# Side-chain variants of a minibinder against a TonB C-terminal domain protein

The starting design was a 72-residue, three-helix minibinder, set mainly by its first helix against a TonB C-terminal domain-containing protein from Flavobacteriales. All structures and outcomes here were computed, and none was measured.

Target sequence: MKHLLIIFSILFSAAFSAQETPEKPAEPTSVGQLQEYGTLVKKMNLKDAVLSADVKPEYPGGFGAFGRKFAENMETVKLKNNEQLDTKLYFIVEKDGYIRNATATGTNKKHVEAAEAGIKRVFERWKPAQKNGKPVRYLYIVPLFSKKY

Starting design: SNHRPLTPKEEKEVDKLAFLINWGVNQYESPNGMMSREELITYAKELLEEAKQFPGQEKLIKFIQDVLKAVQ

Folding the sequences together gives this model.
Amino acid sequence: MKHLLIIFSILFSAAFSAQETPEKPAEPTSVGQLQEYGTLVKKMNLKDAVLSADVKPEYPGGFGAFGRKFAENMETVKLKNNEQLDTKLYFIVEKDGYIRNATATGTNKKHVEAAEAGIKRVFERWKPAQKNGKPVRYLYIVPLFSKKY
Amino acid sequence: SNHRPLTPKEEKEVDKLAFLINWGVNQYESPNGMMSREELITYAKELLEEAKQFPGQEKLIKFIQDVLKAVQ
Repeated sequence: MKHLLIIFSILFSAAFSAQETPEKPAEPTSVGQLQEYGTLVKKMNLKDAVLSADVKPEYPGGFGAFGRKFAENMETVKLKNNEQLDTKLYFIVEKDGYIRNATATGTNKKHVEAAEAGIKRVFERWKPAQKNGKPVRYLYIVPLFSKKY
Repeated sequence: SNHRPLTPKEEKEVDKLAFLINWGVNQYESPNGMMSREELITYAKELLEEAKQFPGQEKLIKFIQDVLKAVQ
């Protein structure tokens, strides 16, 4: 566990689920409970989108394949010395499996623009999320943090 | 180091690998992210083998190895 500290700020938020840790503040269970909701609702259509479903969306070839497609689309951004990226990408997999609502946030504007442009060029149809046997709009929240090595 | 320079195409491929390992880490660490531990391990092993195909990538290779060490 202590060896995870350097990487832990990046890698191991989930590792706390395996410990007898103090109860954390609850994660948002609905889109309306997001701290950033007020910002997001101005930039994308969040109507009826969920953060949790019985079946999560599936990209053709899996999430690694999605990452590779997104990486193909994303312009490389030069970072200043010791710059840490805080970019988050938000996108909805629609009931028909396409992405039509997406935005990004962060302090590096070029990286935000690259993320937004990159997601707009993901044209492949996902298998949509399901809740109670019906397709639902599913919001993904995707950190695009970068660690120097 | 003591390696030949990468071609411009190879530089893009290496930049992509650096992005992809960070992608995997971010998706594993996110509370509602896209990757399980087992998925990250498989994914990172693939990226490690791809990184080994390029000269001079000792730092990238070490980073991927450190990720694997931390999650295995």

From binder helix 1, Phe19, Leu20 and Trp23 lay against the target helix around Gly67 and Ala71, while Asn22 and Asn26 hydrogen-bonded to the backbone of target Lys147 and Phe145. In the following loop, Met34 met a group of target aromatics. Helix 2 offered glutamates to target Arg68, and helix 3 rested on target Tyr149.

## 1. Ala70Trp

Binder Ala70, in helix 3, had no consistent contact with the target. Tryptophan ranked level with the starting baseline. It found no lasting partner either, suggesting that this position lay outside the interface.

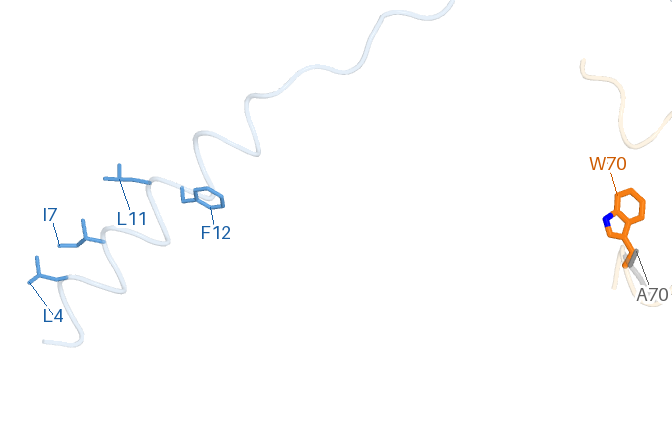
Ala70Trp, with the old side chain in gray, the new in orange, and target Leu4, Ile7, Leu11 and Phe12 in blue. Each close-up shows one of several predicted models, with close polar atoms joined by dashes; the description keeps to bonds found in a majority of the models.

## 2. Glu29Gln

In binder helix 1, Glu29 grazed target Phe8, Ser9 and Phe12. Removing its charge with glutamine was predicted to be tolerated. Gln29 settled against target Phe8, to no evident benefit.

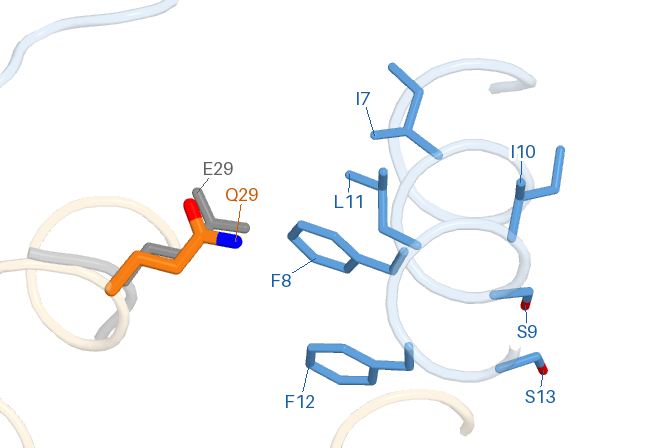
Glu29Gln with the target stretch from Ile7 to Ser13.

## 3. Asn32Asp

Asn32, in the binder loop, only just reached target Leu51 and Ile141. The aspartate variant ranked about the same as the baseline. Its backbone hydrogen-bonded to target Lys56, and binder Gln27 bonded to the backbone of target Pro143, but these additions brought no net advantage.

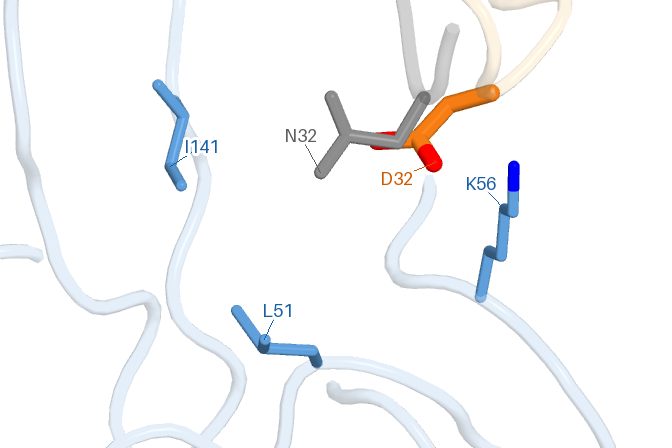
Asn32Asp with target Leu51, Lys56 and Ile141.

## 4. Lys59Met

Binder Lys59 leaned on target Tyr149 from helix 3. Methionine made no appreciable difference. It kept the contact, which probably depended more on the hydrocarbon stem than on charge.

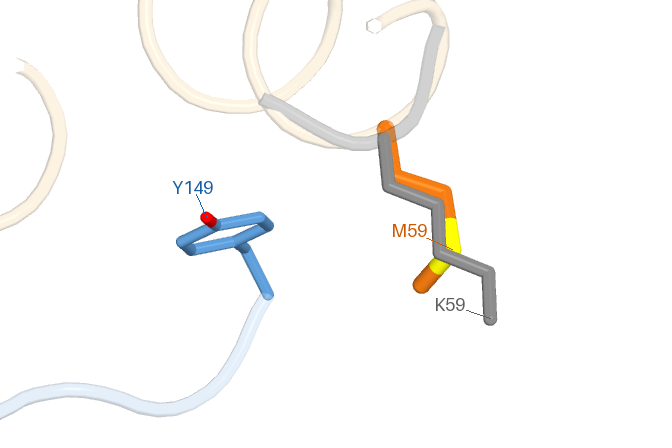
Lys59Met beside target Tyr149.

## 5. Glu50Arg

Glu50, in binder helix 2, formed a salt bridge with target Arg68. Reversing its charge was predicted to be damaging. The two arginines now sat close together and the binder shifted, consistent with repulsion replacing attraction.

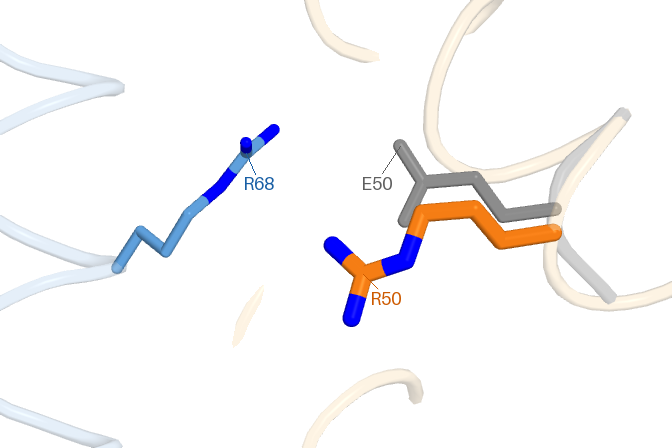
Glu50Arg beside target Arg68.

## 6. Glu29Leu

Leucine replaced binder Glu29, which had skimmed target Phe8, Ser9 and Phe12. The ranking hardly moved. In an altered pose, Leu29 met target Leu11, binder Phe63 met target Phe8, and binder Asn22 bonded to the backbone of target Phe145. Losses may have offset these gains: binder Glu46 parted from target Arg68, and binder Lys59 and Leu60 from target Tyr149.

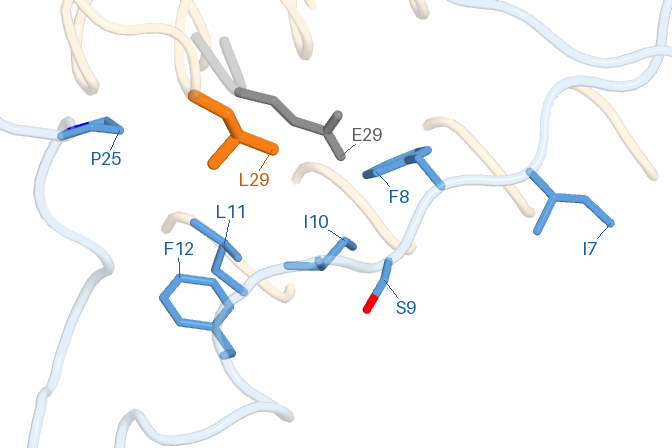
Glu29Leu with target Ile7 through Phe12, and Pro25.

## 7. Asn26Tyr

From helix 1, binder Asn26 hydrogen-bonded to the backbone of target Phe145. Tyrosine was predicted to be tolerated. Its ring lay on target Pro143, perhaps compensating for the missing bond, while binder Phe19 lost touch with target Met74.

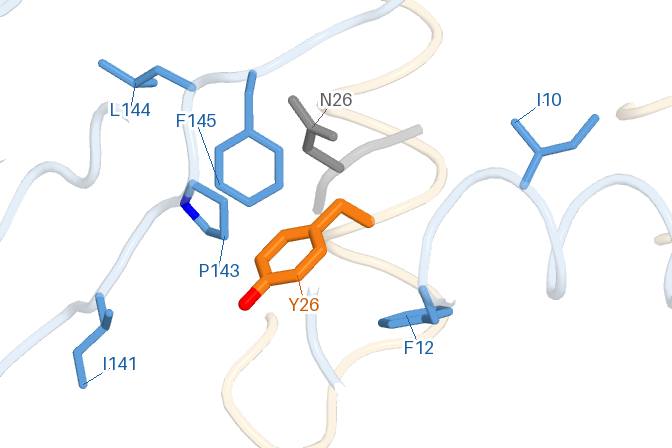
Asn26Tyr with target residues including Ile141, Pro143, Leu144 and Phe145.

## 8. Phe19Val

Phe19, in binder helix 1, covered target Phe70, Ala71 and Met74. The valine variant ranked worse. Val19 scarcely reached target Ala71, and the binder moved, bringing its Met34 against target Trp126. Valine was probably too short to fill this hydrophobic patch.

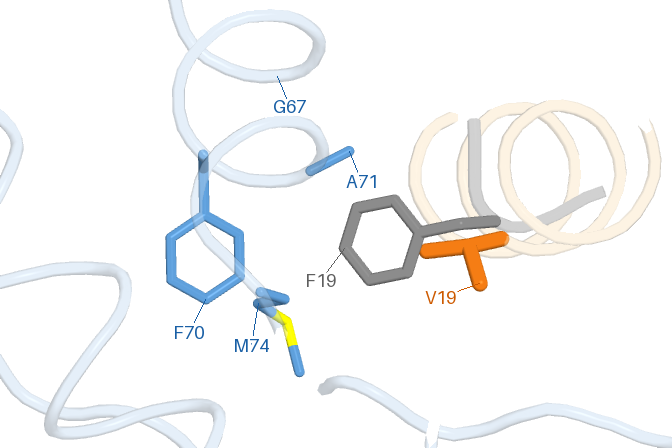
Phe19Val with target Gly67, Phe70, Ala71 and Met74.

## 9. Asn32Gln

This mutation added a methylene to binder Asn32, the loop residue that brushed target Leu51 and Ile141. It ranked far better and became the baseline. Gln32 hydrogen-bonded to the backbone of target Leu51, Leu139 and Ile141, lay against Tyr140, and bonded through its own backbone to Lys56. Binder Trp23 and Gln27 gained bonds to the backbone of target Phe63 and Pro143, respectively, and the backbone of binder Gly33 engaged target Lys56. The extra length apparently let the amide reach backbone groups that asparagine and aspartate could not.

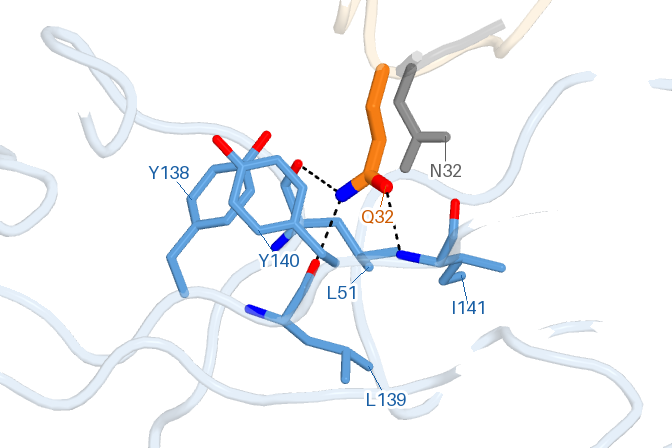
Asn32Gln with target Leu51 and Tyr138 through Ile141.

## 10. Trp23Phe

Binder Trp23, in helix 1, sat among target Phe63, Phe66, Gly67, Phe70, Val142 and Leu144, hydrogen-bonding to that Phe63's backbone. Phenylalanine was predicted to be advantageous and was carried forward. It gave up the bond and the Phe70 contact but kept the other neighbours. As the pose adjusted, binder Asn22 and Gln32 stopped packing against target Ser146 and Tyr140, and binder Asn26 lost a bond to target Pro143. The smaller ring may have fitted more comfortably, though the contacts alone did not explain the gain.

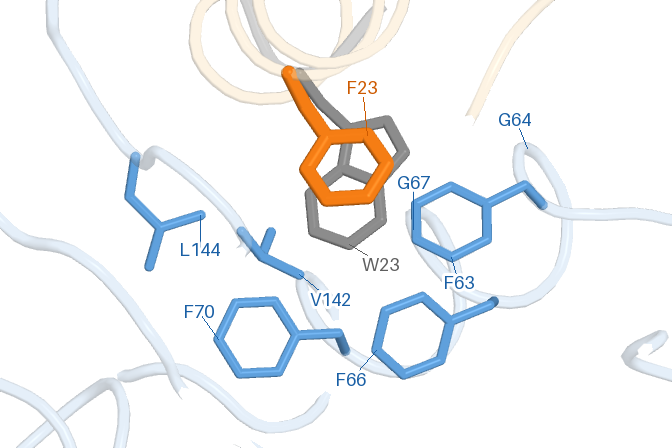
Trp23Phe with target residues including Phe63, Phe66, Phe70, Val142 and Leu144.

## 11. Gln32Lys

In the baseline, binder Gln32 bonded to the backbone of target Leu51, Leu139 and Ile141, and also to Lys56 and Tyr138. With lysine, the design ranked far worse. The binder moved, and Lys32 merely rested on target Leu51. Lysine has the length, but its side chain cannot accept hydrogen bonds, so it probably could not stand in for the amide.

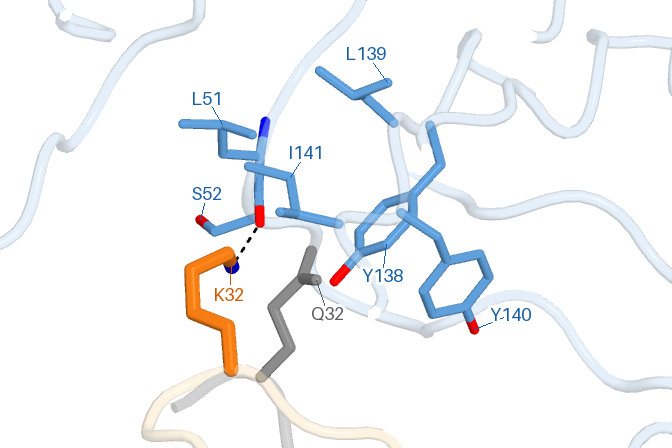
Gln32Lys with target Leu51, Ser52 and Tyr138 through Ile141.

## 12. Lys59Gln

Binder Lys59, still against target Tyr149, was changed to glutamine. The variant ranked alongside the baseline. The contact survived a shift in pose, again suggesting that charge mattered little here.

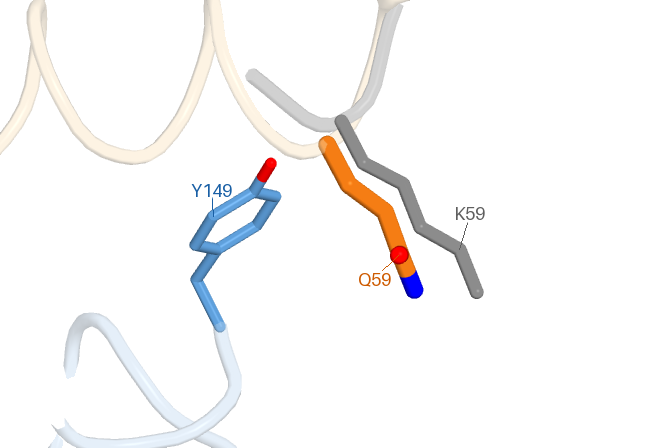
Lys59Gln beside target Tyr149.

## 13. Met34Gly

Met34, in the binder loop, nestled against target Phe63, Tyr140 and Val142. Removing its side chain was predicted to be tolerated. Gly34 made only glancing contact with target Phe63, but the binder resettled and its Asn26 regained the bond to the backbone of target Pro143, possibly balancing the loss.

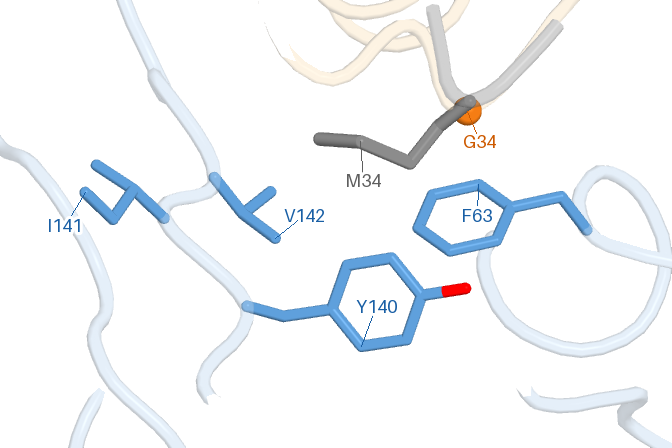
Met34Gly with target Phe63, Tyr140, Ile141 and Val142.

## 14. Gln27Ser

Binder Gln27, in helix 1, touched target Phe63 and bonded to the backbone of target Pro143. Serine ranked better and joined the baseline. It kept the Phe63 contact, while in the shifted pose binder Asn26 took over bonding to Pro143. Binder Asn22 and Phe63 gained contacts with target Ser146 and Lys147, although binder Phe23 left target Leu144. The shorter side chain may have let helix 1 seat more favorably along the target backbone.

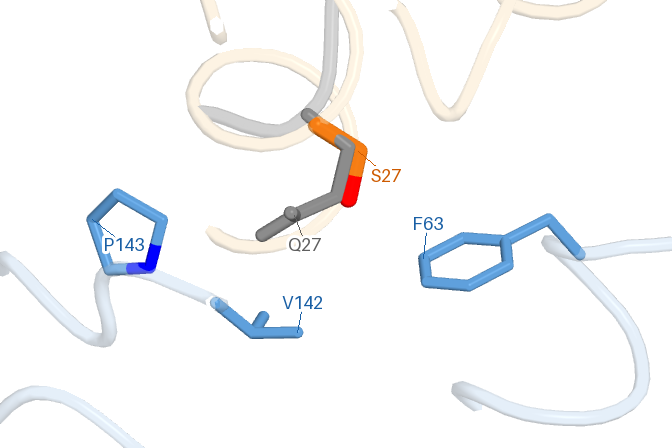
Gln27Ser with target Phe63, Val142 and Pro143.

## 15. Leu20Phe

From helix 1, binder Leu20 fitted against target Gly67, Arg68 and Ala71. Phenylalanine was predicted to be severely damaging. The binder was displaced, and of those partners Phe20 retained only Arg68. The rigid ring was probably too bulky for the space between the helices.

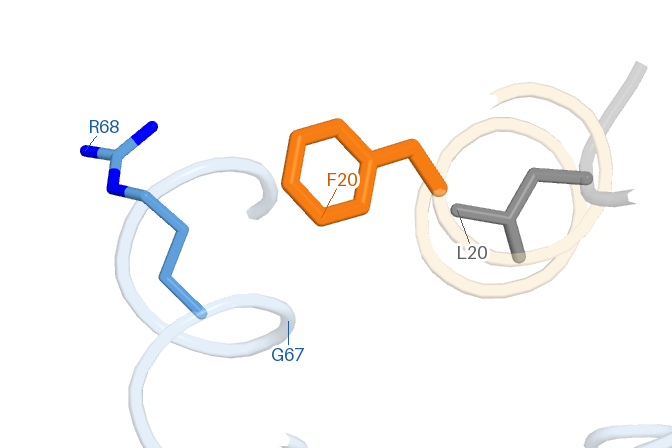
Leu20Phe with target Gly67 and Arg68, the old binder superimposed on the new pose.

## 16. Met34Lys

Lysine replaced binder Met34, which lay on target Phe63, Tyr140 and Val142. This ranked neither better nor worse. Lys34 preserved those contacts and added a bond to the backbone of target Ile141. Binder Gln32 regained target Tyr140, but the backbones of binder Gln32 and Gly33 released target Lys56, in what looked like an even trade.

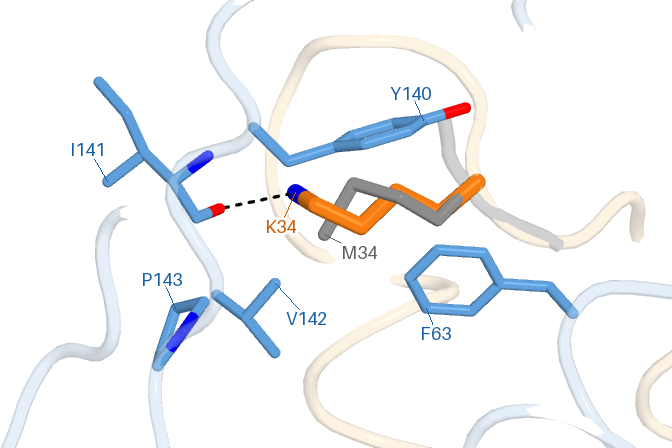
Met34Lys with target Phe63 and Tyr140 through Pro143.

## 17. Asp15Lys

Asp15, in binder helix 1, made marginal contact with target Thr76. The charge reversal left the ranking essentially unchanged. Lys15 lay more fully against Thr76, a contact apparently too peripheral to matter.

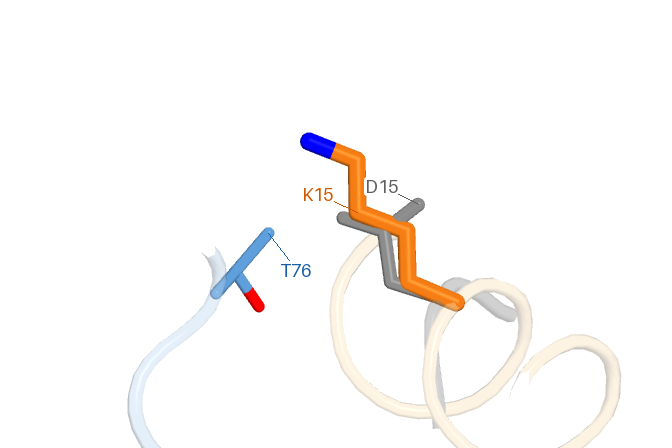
Asp15Lys beside target Thr76.

## The final design and what this target wants

The best design carried Trp23Phe/Gln27Ser/Asn32Gln. It ranked far better than the start, and its interface was predicted with confidence.

Final sequence: SNHRPLTPKEEKEVDKLAFLINFGVNSYESPQGMMSREELITYAKELLEEAKQFPGQEKLIKFIQDVLKAVQ

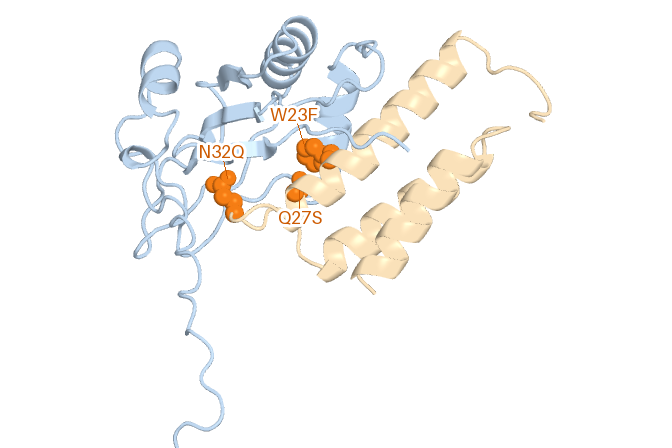
The final complex, with the target in pale blue, the binder in pale orange and the Trp23Phe/Gln27Ser/Asn32Gln side chains as orange spheres.

Above all, the predictions favored glutamine at binder position 32, an amide long enough to reach the backbone of target Leu51, Leu139 and Ile141. Against the target helix they favored carefully sized side chains: phenylalanine over valine at binder position 19, leucine over phenylalanine at 20, phenylalanine over tryptophan at 23, and serine over glutamine at 27. Around this core, binder Glu46 and Glu50 paired with target Arg68, binder Asn22 and Asn26 held the target backbone between Pro143 and Lys147, and helix 3 covered target Tyr149.

Binder positions 15, 26, 29, 34, 59 and 70 accepted the mutations tried without improving, so an added contact was not in itself an advantage. The changes the predictions argued against were lysine at 32, a bulky ring at 20, a short side chain at 19, and a positive charge at 50, facing target Arg68.